# Minibinder design against a Vibrionaceae tail assembly protein G domain-containing protein

Target sequence: MSYLKTKTLTIGDQSFTLSEFTALDRLRDLQYATQYPTLEKPASDASDAEKLEYGIKMETLTLDQVSHSIALSLAHTCQQIEDGSVDALQAMVKEQWPNRSVNEAYEALKALNMPAQVEPSDDKSDESSEAMTLEK

Starting binder: NGFVIDVSKLKRLAREDPEELLNEAVEFIRAGNIAGLTVALAFYSDVASLDELKEFLRRITRKARKYLTHMKSMVINVMTHILRGKQ

Structure prediction before any mutation:
């Protein structure tokens, strides 16, 4: 139903429809992000295995956040599983989608959530020079 | 290839050839390999000053710009974590 922009993706031989976030979805996703544990960078003399484990933990937390965002979106439309809860959809995304499909879906979701843009007349994108400055 | 994380190679490049490490980081971003990017930046952070690290991150962002439109939040999150740990 149709307050929300949508985009349909094909993953394997199935179709999944993403929707833009509702106002409440956005807040739920922000709240979910507060549950991320604080990772500590390993000491400079940490083993190669410890450095690799740090990288894996970083990617795992990233996947948890990204899959939650995708699940919030899918919950408006998905009929491929009986339990259409966000938790069940998140588990499906994490366990069944290849990384390329997770990335594609997340980028599509970000595009759906963007407000309509009018090209700035002179592109005051000191943003490219400020790309050195990390943003939240 | 951006799917493989050769930890010994990344450790060596961080000390001995940061230009090539920068190329590896761009490949990790292209491939969506957040774990590899994190490992590469952790090793560089161990040997670089804060100013050198900031410039390295800026150069990665410029070289990977067309791939970052699809991964910007994920990459910025990794970079922020590495900078925070650099104290």
């Amino acid at each position: 139903m149709s307050y929300l922009k949508t985009k349909t993706l094909t993953i394997g031989d199935q179709s999944f429809t993403l929707s833009e976030f509702t106002a409440l979805d956005r807040l739920r996703d922000l709240q979910y992000a507060t549950q991320y544990p604080t990772l500590e960078k390993p000491a400079s003399d940490a083993s190669d295995a410890e450095k690799l484990e740090y990288g894996i933990k970083m990617e795992t937390l990233t996947l948890d956040q990204v899959s939650h965002s995708i699940a919030l979106s899918l919950a408006h439309t998905c009929q491929q599983i009986e339990d259409g809860s966000v938790d069940a959809l998140q588990a499906m995304v994490k366990e069944q989608w290849p990384n390329r499909s997770v990335n594609e879906a997340y980028e599509a979701l970000k595009a759906l959530n963007m407000p309509a843009q009018v090209e700035p007349s002179d592109d005051k994108s000191d943003e490219s020079s400020e790309a050195m400055t990390l943003e939240k | 290839n951006g799917f493989v994380i050769d930890v010994s190679k990344l450790k060596r490049l961080a000390r001995e050839d940061p230009e090539e490490l920068l190329n590896e980081a761009v490949e990790f971003i292209r491939a969506g390999n957040i774990a590899g990017l994190t490992v590469a930046l952790a090793f560089y952070s161990d040997v670089a000053s804060l100013d050198e690290l900031k410039e390295f991150l800026r150069r990665i962002t410029r070289k990977a710009r067309k791939y970052l439109t699809h991964m910007k939040s994920m990459v910025i999150n990794v970079m922020t974590h590495i900078l925070r740990g650099k104290q």

All structures, contacts and outcomes described here came from computation, and none was measured in an experiment.

## 1. Positions 35 and 73

The first mutant changed A to W at position 35 and S to Y at position 73. In binder helix 3, A35 lay against target G55 and E59, with a backbone hydrogen bond to E59. S73, in helix 5, only grazed target Y106 and K110.

The mutant scored far below the baseline, the starting binder. It docked differently, with W35 against target L27 and Q31 and Y73 against target T38. Tryptophan probably could not fit where alanine had nestled against glycine, although the tyrosine may have contributed.

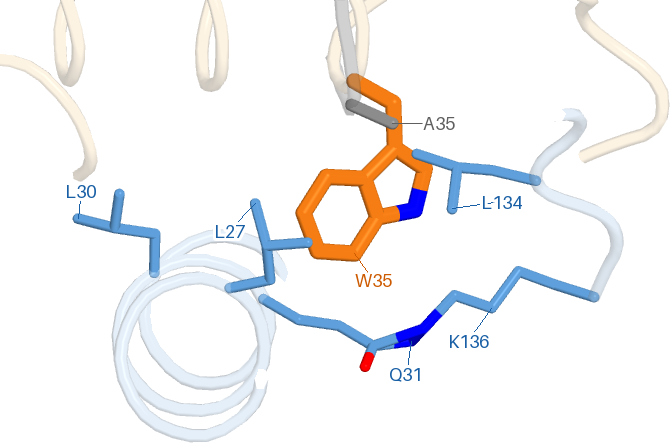
A to W at position 35 near target L27, L30 and Q31, with the old binder laid onto the new pose (old side chain gray, new one orange, target residues blue). These views use one predicted model apiece and draw its polar contacts as dashes; only those that persist from model to model count as bonds in the text.

## 2. Positions 38 and 58

The swaps were T to Y at position 38 and R to K at position 58. Binder T38, in helix 3, rested on target Y54, G55 and M58, while R58, in helix 4, had no lasting target contact.

The pair was predicted to be strongly deleterious. Y38 kept the threonine's partners and reached target K51, and K58 stayed off the interface. Despite gains around target D48 and I56, binder A42 left target Y54, and binder D46 lost its salt bridge to target K41. The ring may have crowded its neighbors out of place.

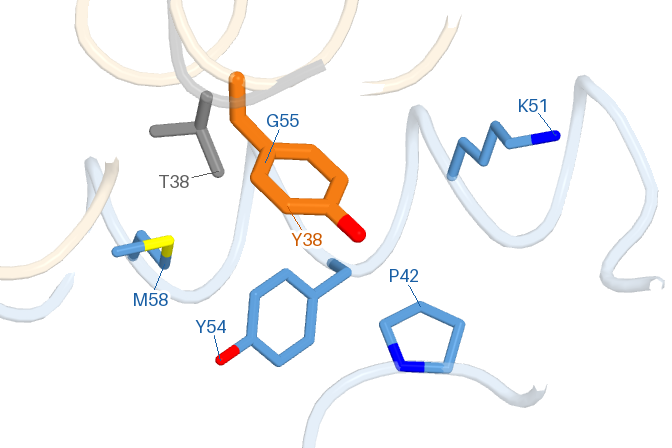
T to Y at position 38, with target K51, Y54, G55 and M58.

## 3. Positions 38 and 42

This mutant combined T to F at position 38 with A to Y at position 42. Binder T38 lay on target Y54, G55 and M58, and A42, a turn further along, met target K51 and Y54.

It fell far below the baseline, and no reliable binding mode emerged. The rings plausibly overfilled a close fit between helices, though their separate effects were unknown.

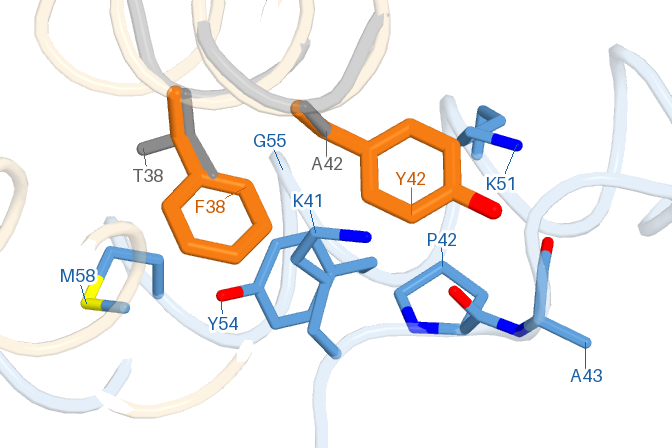
T to F at position 38 and A to Y at position 42, laid onto the earlier pose near target K51, Y54, G55 and M58.

## 4. Position 82

A single swap changed I to T at position 82, where the isoleucine in binder helix 5 leaned on target Y54.

The change was predicted to be deleterious. T82 made no stable target contact, and binder V39 and V78 slipped off target L52 and M58, respectively. A new hydrogen bond from binder S73 to target E107 apparently did not repay the lost hydrophobic packing.

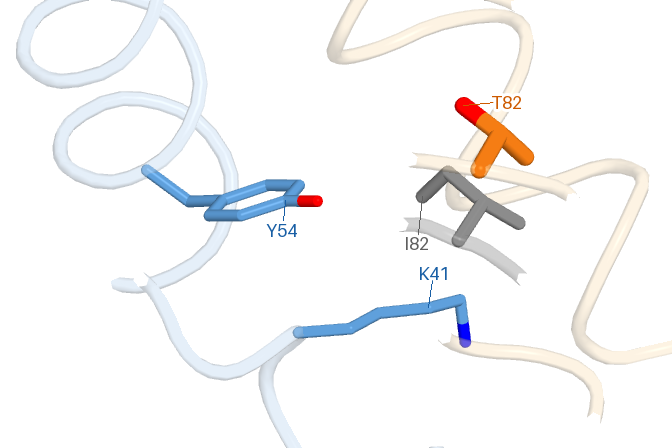
I to T at position 82, beside target K41 and Y54.

## 5. Position 82

Next came I to Q at position 82, again replacing the binder's nonpolar contact with target Y54.

This mutant scored below the baseline, even though Q82 hydrogen-bonded to Y54. Together with the threonine result, that suggested nonpolar bulk mattered more here than a polar partner for the tyrosine.

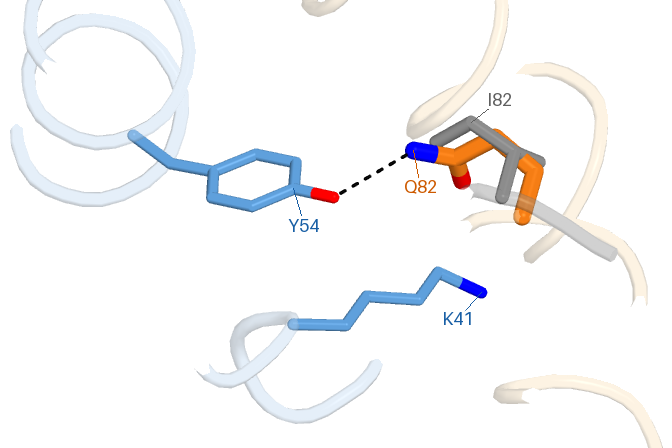
I to Q at position 82, beside target K41 and Y54.

## 6. Position 46

The swap was D to T at position 46. In binder helix 3, D46 formed salt bridges with target K41 and K51 and touched target S44.

The predicted effect was severely deleterious, leaving no dependable pose. Neutral threonine could not pair with the lysines' charges, so a likely anchor had been removed.

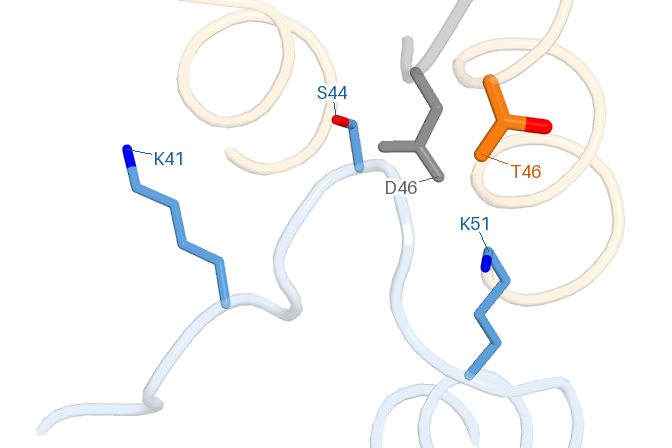
D to T at position 46, with target K41, S44 and K51.

## 7. Position 46

Changing D to E at position 46 lengthened the binder acid that bridged target K41 and K51.

The mutant scored far below the baseline. E46 retained target S44 and the K51 salt bridge but not the one to K41, which hydrogen-bonded to binder S45 instead. Binder A42 also lost target K51. Charge alone seemed insufficient, and aspartate's shorter reach probably suited the spacing of the lysines.

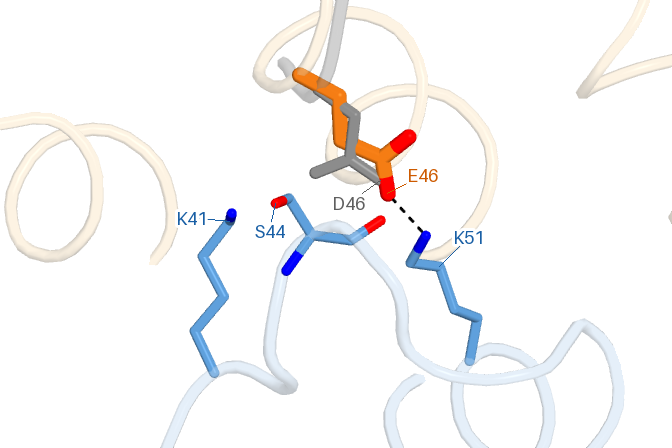
D to E at position 46, with target K41, S44 and K51.

## 8. Positions 57 and 85

This mutant carried L to F at position 57, in helix 4, and G to Q at position 85, in helix 5. Neither original residue had a persistent target contact.

It scored above the baseline and replaced it, so both swaps went forward. In a shifted pose, Q85 hydrogen-bonded to the backbone of target L39 and K41 and lay against target E40. Binder A42 gained target K41, and binder S73 engaged target Y106 and E107. Glutamine's amide suits exposed loop backbone and was the likelier contributor, but F57, still away from the target, could have acted through the binder's fold.

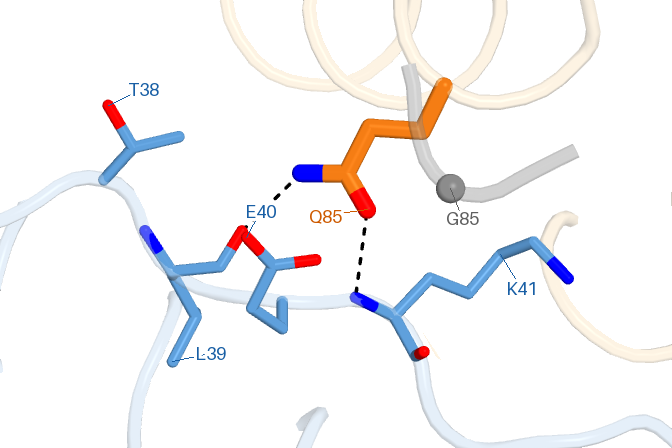
G to Q at position 85, beside target T38, L39, E40 and K41.

## 9. Position 74

The swap was M to V at position 74, in binder helix 5, where methionine stretched across target T62, V66, N103 and Y106.

It was predicted to be beneficial, and the mutant became the baseline. V74 touched only target T62, so the contacts did not explain the gain. A compact, less flexible side chain may simply have seated more easily.

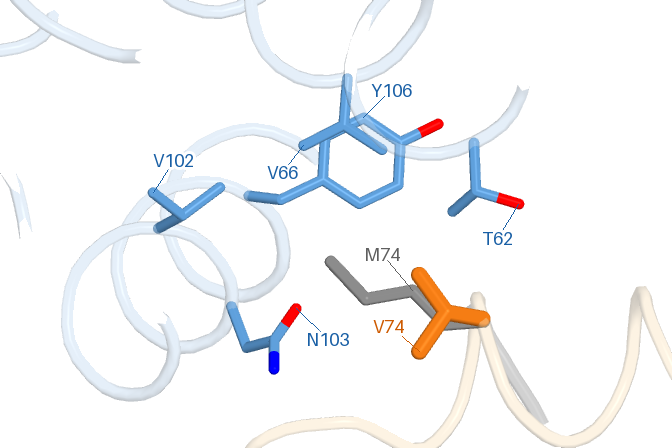
M to V at position 74, with target T62, V66, N103 and Y106.

## 10. Position 83

This mutant changed L to F at position 83, a helix 5 site with no regular target contact.

The swap was predicted to be neutral and was not kept. F83 also stayed clear of the target, which probably explained the lack of effect.

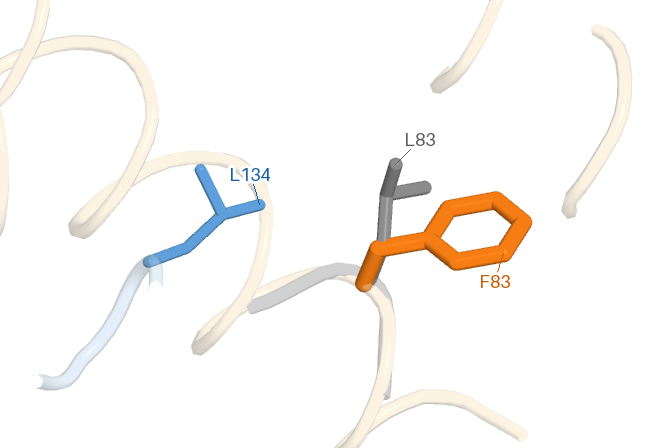
L to F at position 83, with target L134.

## 11. Positions 35 and 70

The swaps were A to G at position 35 and H to K at position 70. Binder A35 sat on target G55 and E59, while H70, in helix 4, lightly brushed target N103, E104 and E107.

The result was far below the baseline. The pose moved, and neither new residue held a target contact. Backbone hydrogen bonds from binder G32 to target N99 and from binder I34 to target E59 disappeared, as did binder V78's contact with target M58. Glycine may have removed a snug methyl group and loosened helix 3, though the lysine's share was unknown.

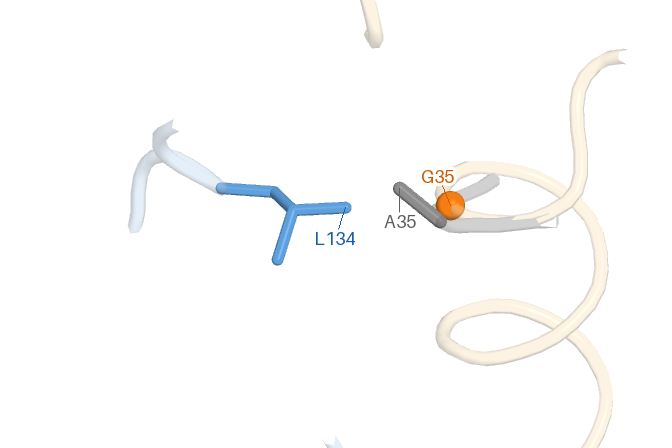
A to G at position 35, with target L134 drawn and the old binder laid onto the new pose.

## 12. Positions 34 and 71

This mutant paired I to L at position 34 with M to N at position 71. Binder I34, in helix 3, touched target E59 and hydrogen-bonded to it through the backbone. M71, in a loop, lay against target N103.

The combination scored above the baseline, and both swaps were carried forward. L34 kept the E59 interactions and reached target T62, while N71 stayed on target N103. Binder H70 gained target E104, although binder Q85 packed less against target K41. Leucine's shape may have fitted better, or asparagine may have suited its polar surroundings, but neither swap was tested alone.

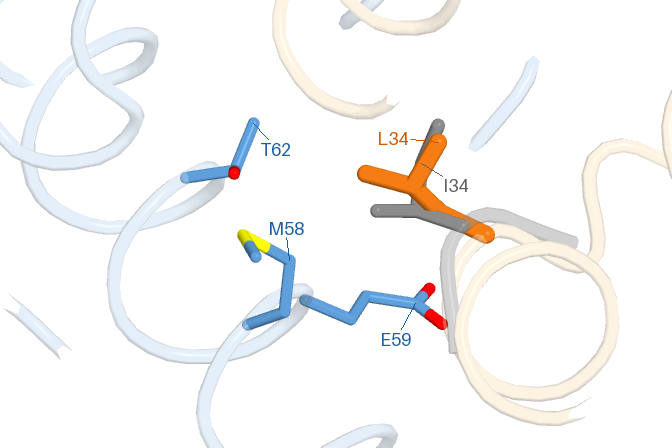
I to L at position 34, with target M58, E59 and T62.

## 13. Positions 42 and 74

The swaps were A to L at position 42 and V to Q at position 74. Binder A42 was tucked among target K41, K51 and Y54, and V74 touched target T62.

Together they were predicted to be deleterious. L42 added target P42, and Q74 stayed on target T62. Binder D46 gained a hydrogen bond to target S44 but lost its salt bridge to target K41, and binder H70 left target E104. Leucine may have disturbed the lysine pairing, though glutamine could also have been costly.

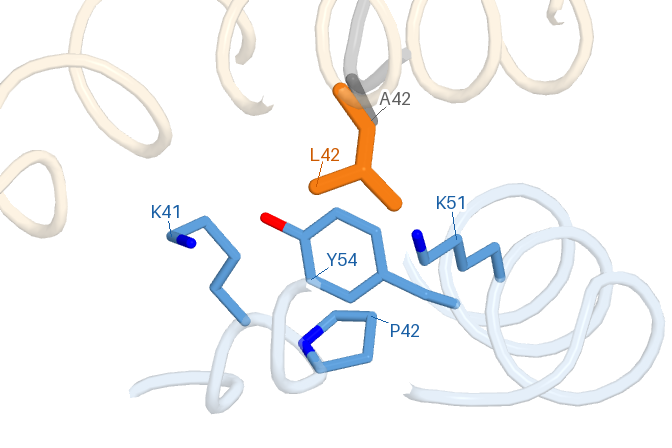
A to L at position 42, among target K41, P42, K51 and Y54.

## 14. Positions 5 and 46

This mutant changed I to M at position 5 and D to N at position 46. Binder I5, in a loop, rested on target L52, and D46 bridged target K41 and K51.

It scored far below the baseline and could not be placed on the target with confidence. Asparagine has aspartate's shape without its charge. Given the earlier single swaps here, the missing salt bridges were the likely cause, although methionine's effect was not isolated.

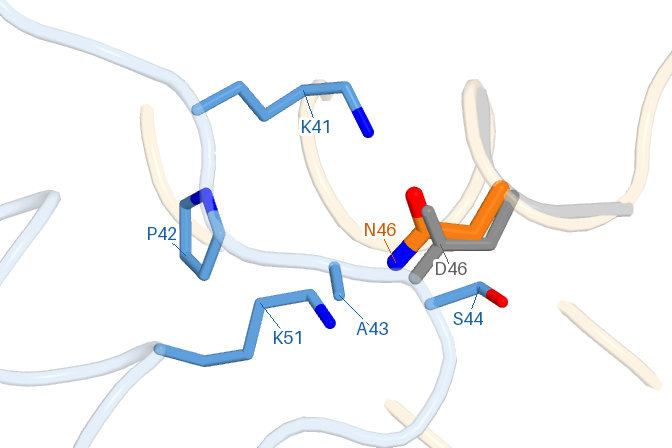
D to N at position 46, laid onto the earlier pose near target K41, S44 and K51.

## 15. Position 35

The lone swap was A to L at position 35, where the binder's alanine met target G55 and E59.

The prediction was deleterious. L35 kept target G55 and the backbone hydrogen bond to E59, but its packing moved from E59 to target I56, and binder I5 lost target L52. Consistent with the tryptophan and glycine mutants, this site seemed to have just enough room for a methyl group.

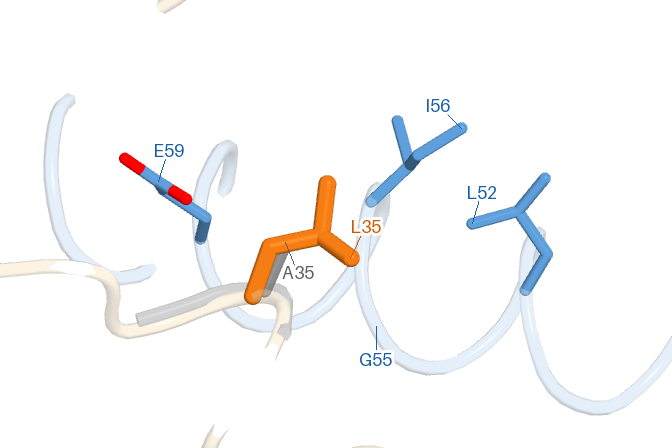
A to L at position 35, with target L52, G55, I56 and E59.

## 16. Positions 73 and 85

The swaps were S to K at position 73 and Q to R at position 85. Binder S73 touched target Y106 and hydrogen-bonded to target E107 through both backbone and side chain. Q85 held the backbone of target L39 and K41 and touched target E40.

The mutant scored far below the baseline, and its pose shifted. K73 lost the side-chain bond to E107 and lay against target Y106 and K110. R85 kept only the L39 bond, and binder A42 left target K41. Both long, positive side chains sat near target lysines, so repulsion may have compounded the lost hydrogen bonds.

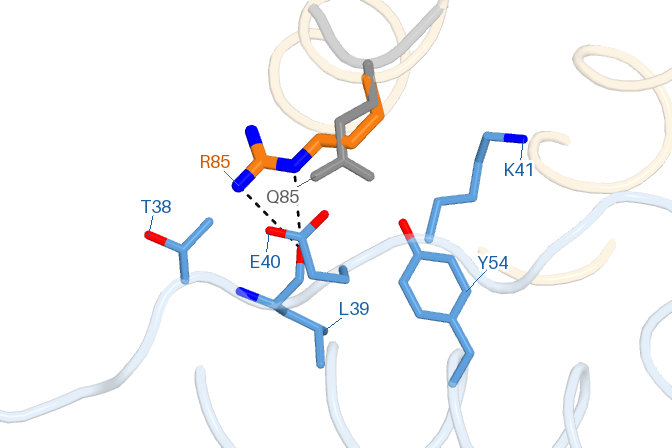
Q to R at position 85, with target L39, E40, K41 and Y54.

## The final design

The best design was the mutant from trial 12, which scored far above the starting binder and had a confidently predicted interface. It carried I to L at position 34, L to F at position 57, M to N at position 71, M to V at position 74 and G to Q at position 85.

Final binder: NGFVIDVSKLKRLAREDPEELLNEAVEFIRAGNLAGLTVALAFYSDVASLDELKEFFRRITRKARKYLTHNKSVVINVMTHILRQKQ

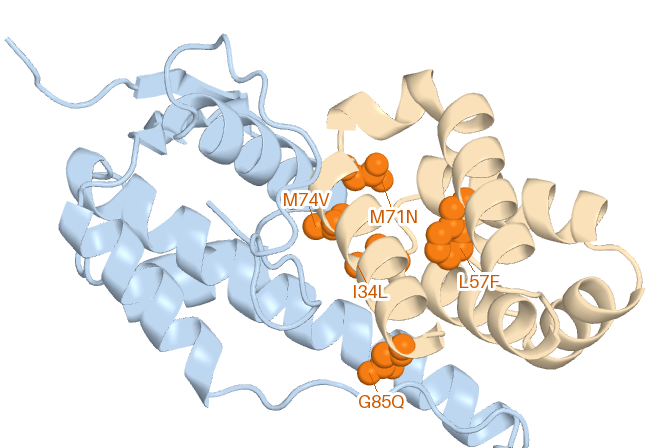
The final complex, with the target pale blue, the binder pale orange and side chains that differ from the start as orange spheres.

## What this target wants

The predictions favored a close fit of binder helix 3 along the target helix running through K51, Y54, G55, M58 and E59. That meant alanine at position 35 and small residues at 38 and 42, with leucine accommodated at 34. The clearest preference was aspartate at 46, between target K41 and K51. Near the binder's N terminus, I5 and V7 covered target L52 and K11 paired with target D48, though none was tested alone.

In helix 5, the predictions favored compact valine at 74 and hydrophobic isoleucine at 82. Serine at 73 and glutamine at 85, evaluated only in paired swaps, supplied hydrogen bonds to target E107 and the L39 to K41 loop backbone.

The changes to avoid, on these predictions, were glycine or extra bulk at 35, large side chains at 38 and 42, neutral or longer replacements at 46, polar residues at 82, and long positive side chains at 73 and 85 together.